# Exploring a minibinder for BLOC-1-related complex subunit 7

The target is BLOC-1-related complex subunit 7 from the Bacteroidota/Chlorobiota group, possibly just one domain of the protein.

Target sequence: MNMQTNRTNETIKKKVESFLGSIDNLTNHLNGDIFNFKNALKDCVQDIPNILEFSFNTGHLLERKKNIAIAKESLEQCKTYLSMLKSMRIVSTNDLITQVEEINRLLESNQS

The starting design is a helical minibinder of 68 residues: LTRREVRRLSRGERRRYRARERRIRRAAFFFGLLIARFGADEVIAALRENVDDPNLRAYYVDMVAYLA

The two are predicted to dock like this:
């Protein structure tokens, strides 16, 4: 078990939890289906801790890299949604985009 | 992928295939919410503003093709 990889995974897990909290704090500026938009955003990232746990426990480097790529694809989808909400001026998402980019960078370093 | 092709995948490959399939369905749902709420013209305009993003460019192309 690599202690540095384990610390990076815990950092990523905490940042995902913080991001989920930031999404929950998105308020009233989304009319109507705010719940559905929040759920779509959360759904992109909520599985990342489980993907990390599974990838770490499989033990195979190539499988680990492929599973981390799945997590990065989900983060890119989340950033896509945030960019659309920003472009349509529905809500300010710059802070959320920054958080997604930080998680993505941590996943990339964990892959090496 | 066909059902036969899915059966030939390893367990890890099936998990990754299903994860990608779910993301496609979620994208359709998300953009469907935007279209229902704000209209297709507003969504297309926003996609056009983001053609430098490869993922949004792909959605823009698909959306224009669907509406044609």
């Amino acid at each position: 078990m690599n202690m540095q990889t384990n610390r990076t995974n815990e950092t990523i897990k905490k940042k995902v939890e913080s991001f989920l909290g930031s999404i929950d704090n998105l308020t009233n500026h989304l009319n109507g289906d705010i719940f559905n938009f929040k759920n779509a955003l959360k759904d992109c990232v909520q599985d990342i801790p489980n993907i990390l746990e599974f990838s770490f426990n499989t033990g195979h480097l190539l499988e680990r890299k492929k599973n981390i790529a799945i997590a990065k694809e989900s983060l890119e989808q989340c950033k896509t949604y945030l960019s659309m909400l920003k472009s349509m001026r529905i809500v300010s998402t710059n802070d959320l985009i920054t958080q997604v980019e930080e998680i993505n960078r941590l996943l990339e370093s964990n892959q090496s | 992928l066909t059902r036969r092709e899915v059966r030939r995948l390893s367990r890890g490959e099936r998990r990754r295939y299903r994860a990608r399939e779910r993301r496609i369905r979620r994208a359709a749902f998300f953009f469907g919410l935007l279209i229902a709420r704000f209209g297709a013209d507003e969504v297309i305009a926003a996609l056009r503003e983001n053609v430098d993003d490869p993922n949004l460019r792909a959605y823009y192309v698909d959306m224009v093709a669907y509406l044609a």

The site on the target is mostly helical. It includes a hydrophobic patch formed by Phe37, Tyr81, Met84, Leu85 and Met88, and a more polar stretch with Asp43, Asp47, Glu63 and Glu73. The binder's second helix runs along both.

All structures and binding outcomes here are computed, and none has been tested experimentally. Each variant is built on the best design so far and compared with it, and only improvements are carried forward.

## L47G

Would the L47G variant hurt the binder's grip on the target?

Result: No, predicted binding holds steady.

Leu47, in the binder's third helix, rests against the target's Met84, which glycine hardly reaches. The binder's Asn50 picks up contact with the target's Ser83 and Met84, perhaps compensating. The starting design stays.

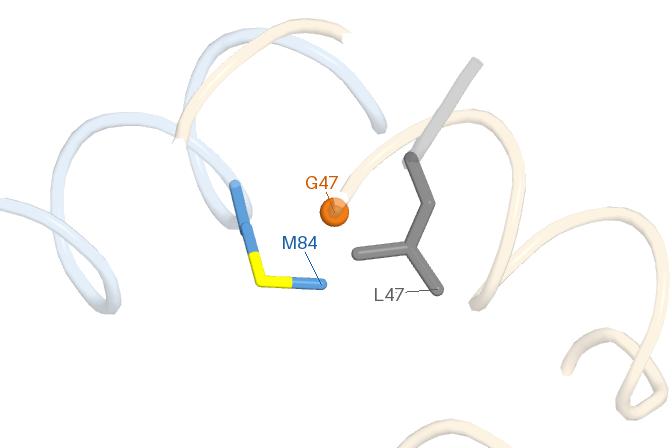
L47G beside the target's Met84, with the old side chain in gray, the new in orange and target residues in blue. The close-ups each come from a single predicted structure, whose polar contacts are dashed; only those that persist from model to model count as bonds in the text.

## N55S

Does N55S leave the target bound more firmly than the best design so far does?

Result: No, just as firmly in the prediction.

Asn55, in the binder's fourth helix, only grazes the target's Glu76 and Thr80, and serine grazes Thr80 alone. There is probably little to lose here.

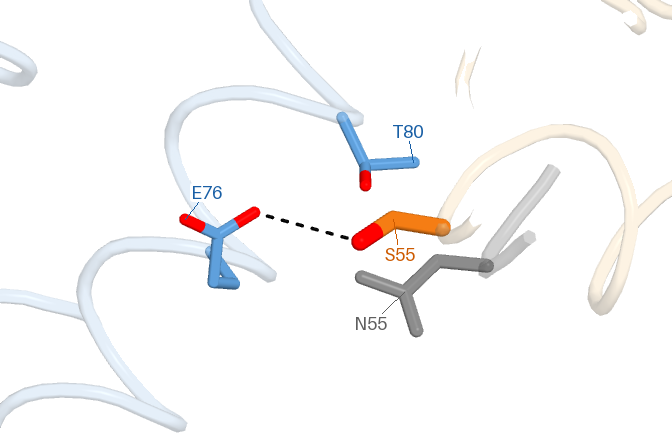
N55S with the target's Glu76 and Thr80.

## F30H

Good or bad for binding: F30H?

Result: Bad, by a large predicted margin.

Phe30, in the binder's second helix, nestles among the target's Phe37, Tyr81, Met84 and Leu85. With histidine, the complex cannot be modeled reliably. A smaller, more polar ring probably suits these greasy surroundings poorly.

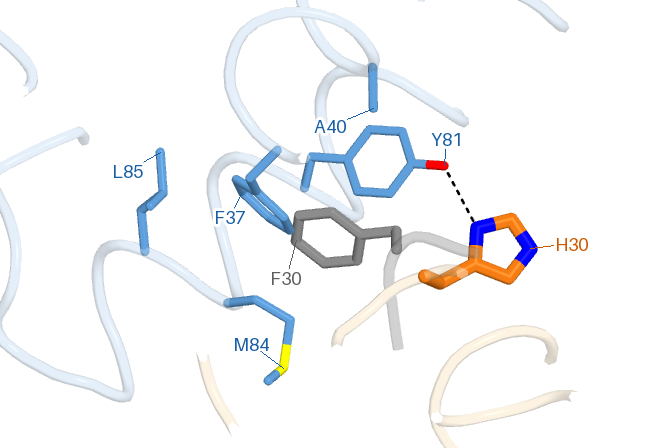
F30H with the target's Phe37, Ala40, Tyr81, Met84 and Leu85.

## R15S

Would R15S weaken the binder's hold?

Result: No, binding is expected to stay about level.

Arg15, in the binder's second helix, lies against the target's Phe54. Serine makes no lasting contact with the target, which suggests that this interaction is dispensable.

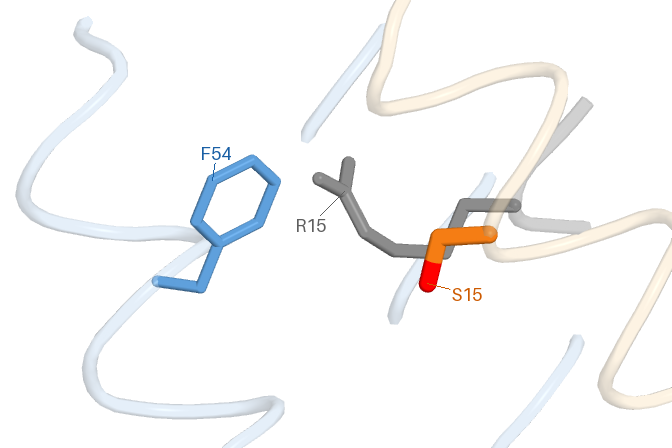
R15S near the target's Phe54.

## R23K

Is the target held more firmly with R23K?

Result: No, about as firmly, according to the model.

The binder's Arg23, midway along the second helix, forms a salt bridge with the target's Glu73 and leans on Glu73, Ser74 and Gln77. Lysine packs less extensively but keeps the salt bridge and a hydrogen bond from its backbone to Gln77, so it appears an adequate stand-in.

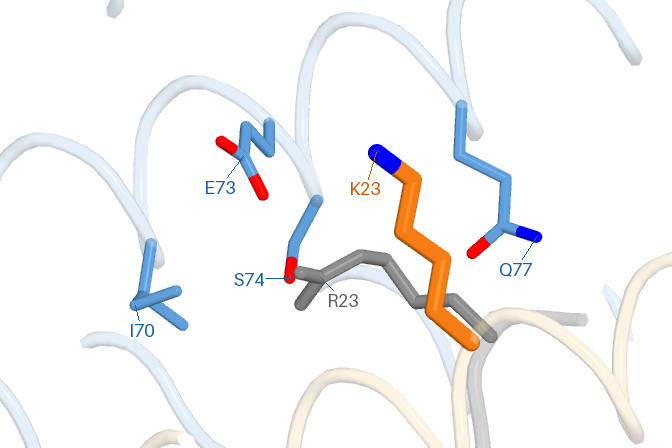
R23K with the target's Ile70, Glu73, Ser74 and Gln77.

## R16W

Is R16W good or bad for binding?

Result: Neither, as predicted.

The binder's Arg16, also in the second helix, makes a salt bridge to the target's Glu63 and a hydrogen bond to Asn67, but sits close to the like charge of Lys66. Tryptophan gives up both bonds while still lying against Lys66 and Ile70. Relief from charge repulsion may offset the loss.

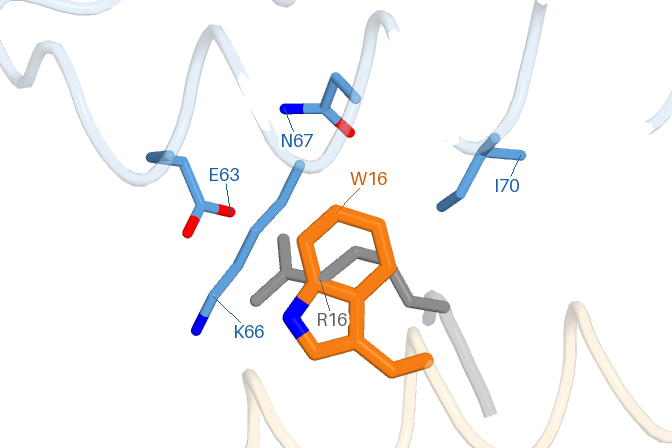
R16W with the target's Glu63, Lys66, Asn67 and Ile70.

## F30W

Would F30W hurt the binder's grip?

Result: Yes, predicted binding is far weaker.

Tryptophan at binder position 30 still touches the target's Tyr81 and Met84, but trades Phe37 and Leu85 for Ala40, Cys44 and Gln77. The larger ring seems unable to settle where phenylalanine does, even though it is also hydrophobic.

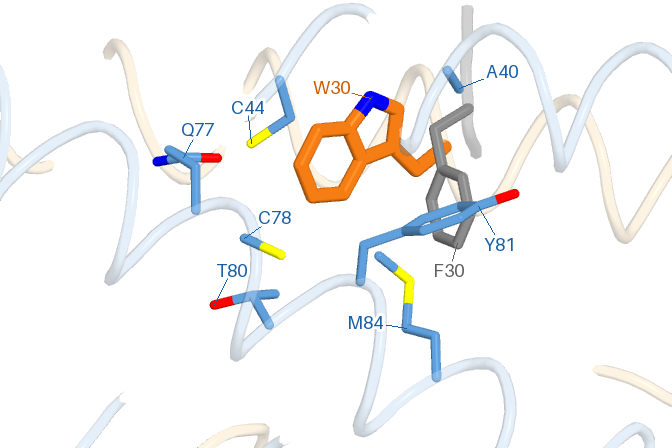
F30W with target residues including Ala40, Cys44, Gln77, Tyr81 and Met84.

## R15K

Does R15K bind the target more firmly than the best design so far?

Result: No, less firmly in the prediction.

Lysine loses the contact with the target's Phe54, and the binder's Arg16 loses its hydrogen bond to the target's Asn67. Serine also gives up Phe54 without penalty, so that loss alone does not explain the drop.

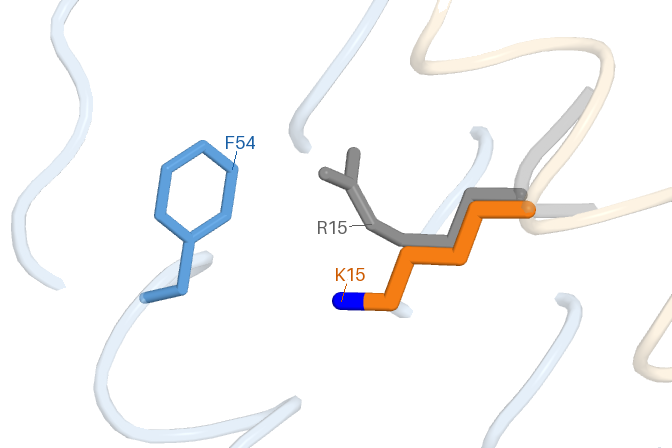
R15K near the target's Phe54.

## L34E

Good or bad for binding: L34E?

Result: Bad, with a steep predicted decline.

The binder's Leu34, one turn beyond Phe30, fits against the target's Phe37, Met84 and Met88. Glutamate leaves no dependable model of the complex. The likely reason is the cost of burying a charge among nonpolar side chains.

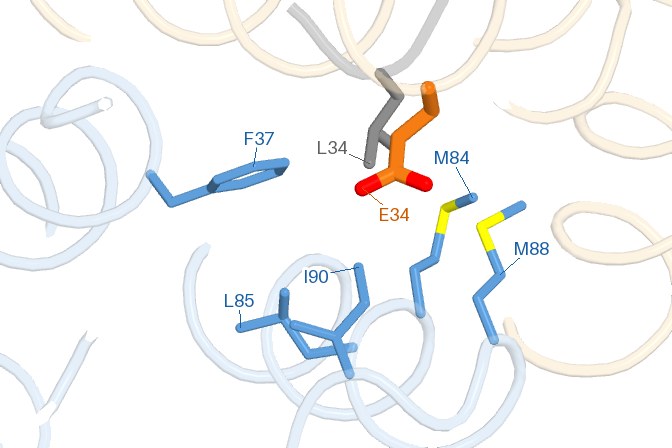
L34E with the target's Phe37, Met84, Leu85, Met88 and Ile90.

## F30D

Would F30D loosen the binder's hold?

Result: Yes, it is expected to weaken binding greatly.

Aspartate replaces the binder ring that contacts the target's Phe37, Tyr81, Met84 and Leu85, and no convincing binding arrangement emerges. Short and charged, it presumably neither fills the space nor tolerates burial.

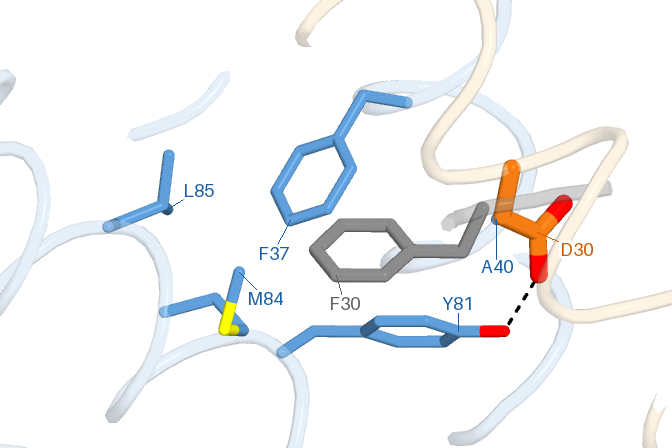
F30D with the target's Phe37, Ala40, Tyr81, Met84 and Leu85.

## I24P

Does I24P leave the target more firmly bound?

Result: Yes, more firmly in the prediction.

Neither isoleucine nor proline at this position in the binder's second helix makes sustained contact with the target. The binder's Arg37 gains a salt bridge to the target's Asp33, but that also happens with R23K and R15K, so the contacts leave the gain unexplained. Proline can bend a helix, and might adjust how this one lies. I24P is carried forward.

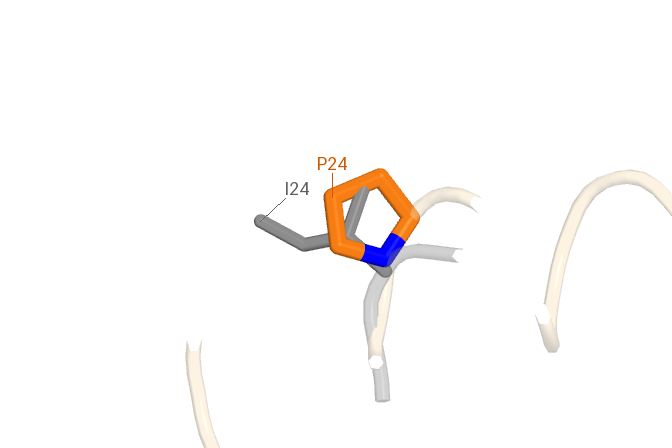
I24P, with no target residue close enough to be drawn.

## A65R

Is A65R good or bad for binding?

Result: Good, according to the model.

Position 65, in the binder's fourth helix, has no consistent target contact before or after, so any effect is probably indirect. Elsewhere, the binder's Arg11 reaches the target's Phe54, and its Phe29 meets the target's Asn36 and Ala40, while some packing against the target's Met84 and Met88 disappears. I24P+A65R becomes the best design so far.

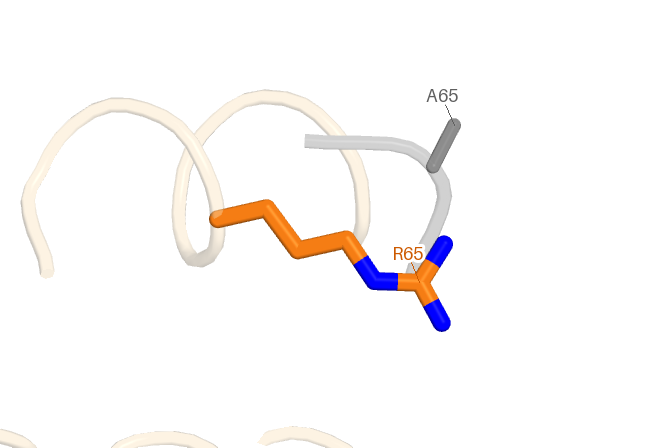
A65R, with the old binder laid onto the new pose and no target residue close enough to be drawn.

## R23M

Would R23M hurt the binder's grip?

Result: No, binding should hold steady in the model.

The binder's Arg23 now hydrogen bonds to the target's Ser74 and Ile70 backbone, besides pairing with Glu73. Methionine loses these bonds but lies along Glu73 and Gln77, while the binder's Arg26 gains a salt bridge to the target's Asp43. Taken with R23K, this suggests that a long side chain can serve here with or without a charge.

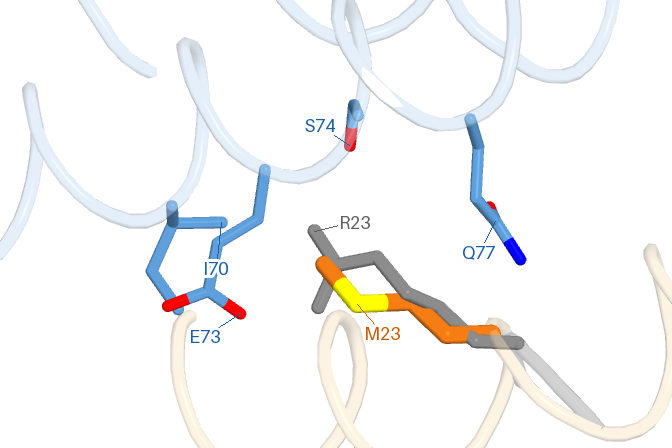
R23M with the target's Ile70, Glu73, Ser74 and Gln77.

## F30W on the I24P+A65R design

In this background, does F30W hold the target more firmly?

Result: No, far less firmly by prediction.

The binder's Phe30 now also touches the target's Ala40. Tryptophan keeps Phe37, Ala40 and Tyr81 but loses Met84 and Leu85, and the binder shifts on the target. Again the ring appears too bulky.

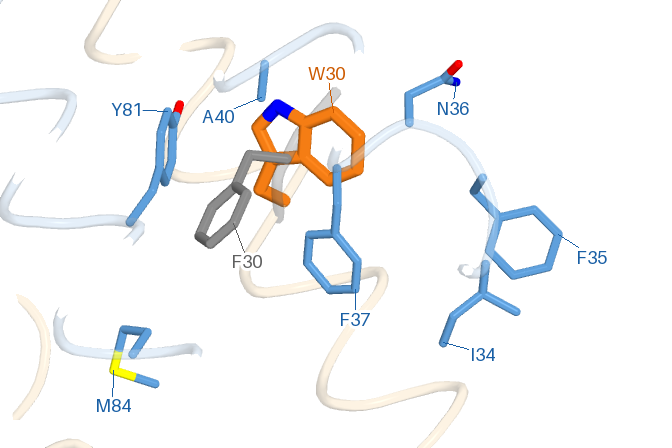
F30W with target residues including Phe37, Ala40, Tyr81 and Met84.

## F30Y

Good or bad for binding: F30Y?

Result: Bad, with weaker binding predicted.

Tyrosine keeps most of the packing of the binder's Phe30 and adds a hydrogen bond to the backbone of the target's Tyr81, but loses Met84. The penalty is milder than for the other replacements, yet even one extra hydroxyl seems to disturb the fit.

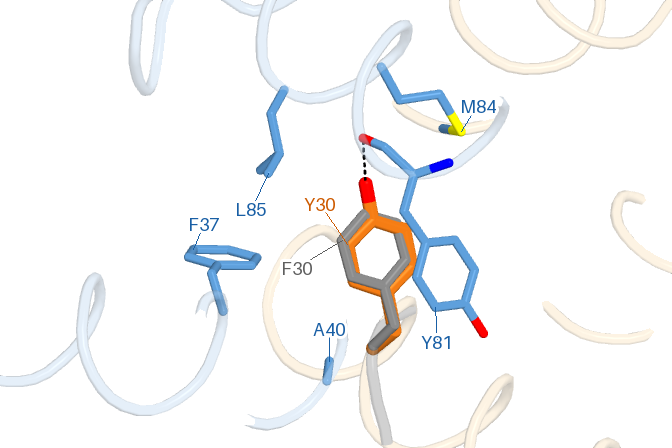
F30Y with the target's Phe37, Ala40, Tyr81, Met84 and Leu85.

## E49K

Would E49K weaken the binder's hold?

Result: No, computed binding is about the same.

Glu49, in the binder's third helix, only brushes the target's Ser87, and lysine has no persistent contact. Reversing the charge probably matters little this far toward the edge.

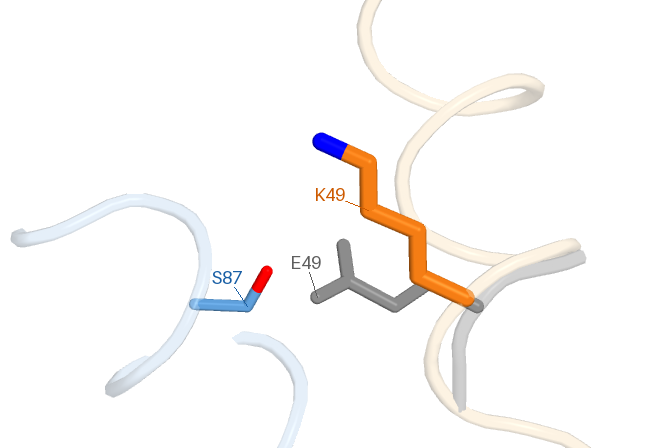
E49K near the target's Ser87.

## G12M

Does G12M secure the target more firmly than the best design so far?

Result: No, just as firmly in the model.

Gly12, early in the binder's second helix, skims the target's Phe54 and Glu63. Methionine settles against Glu63, as does the binder's Leu9, but the binder's Arg11 leaves Phe54. These changes may cancel out.

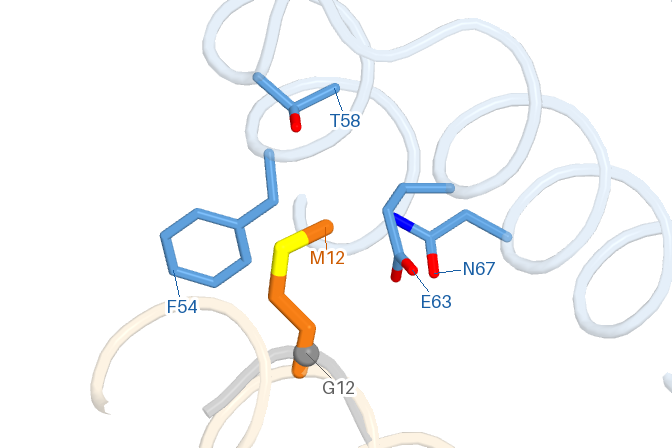
G12M with the target's Phe54, Thr58, Glu63 and Asn67.

## A27R

Is A27R good or bad for binding?

Result: Bad, in the prediction.

The backbone of the binder's Ala27, a turn before Phe30, hydrogen bonds to the target's Tyr81. Arginine loses that bond and only grazes Gln77 and Tyr81, while the binder's Arg22 loses its salt bridge to the target's Asp47. A long side chain may prevent the helix from approaching closely.

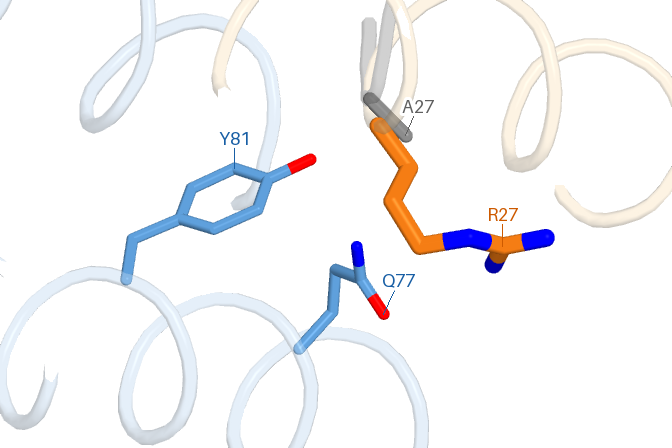
A27R with the target's Gln77 and Tyr81.

## The final design

The best design overall is I24P+A65R. It is predicted to bind far better than the starting design, and its interface is modeled with confidence.

Final sequence: LTRREVRRLSRGERRRYRARERRPRRAAFFFGLLIARFGADEVIAALRENVDDPNLRAYYVDMVRYLA

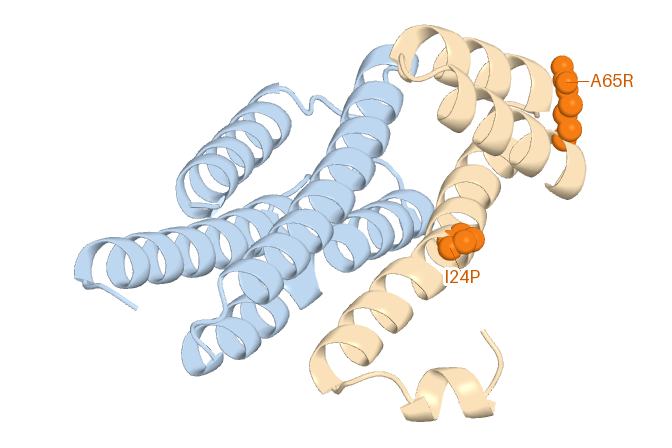
The final complex, with the target in pale blue, the binder in pale orange and the substituted side chains as orange spheres.

## What this target wants from a binder

Above all, the predictions favor a close hydrophobic fit to the target's Phe37, Tyr81, Met84, Leu85 and Met88. Binder position 30 does best with phenylalanine, ahead of histidine, aspartate, tryptophan and tyrosine. Position 34 favors leucine over glutamate, and position 27 favors small alanine over arginine. The binder's Phe31, Leu33 and Phe38 extend this surface, though they were not varied.

Along the polar stretch, binder arginines pair with the target's Asp33, Asp47, Glu63 and Glu73. Those tested are negotiable: position 16 accepts tryptophan, and position 23 accepts lysine or methionine. Binder positions 12, 47, 49 and 55 also tolerate the substitutions tried, while position 15 accepts serine but fares worse with lysine.

The models favor keeping the binder's Pro24 and Arg65, although neither has a lasting contact with the target. They argue most strongly against putting charge into the hydrophobic patch or changing the size or polarity of the ring at binder position 30.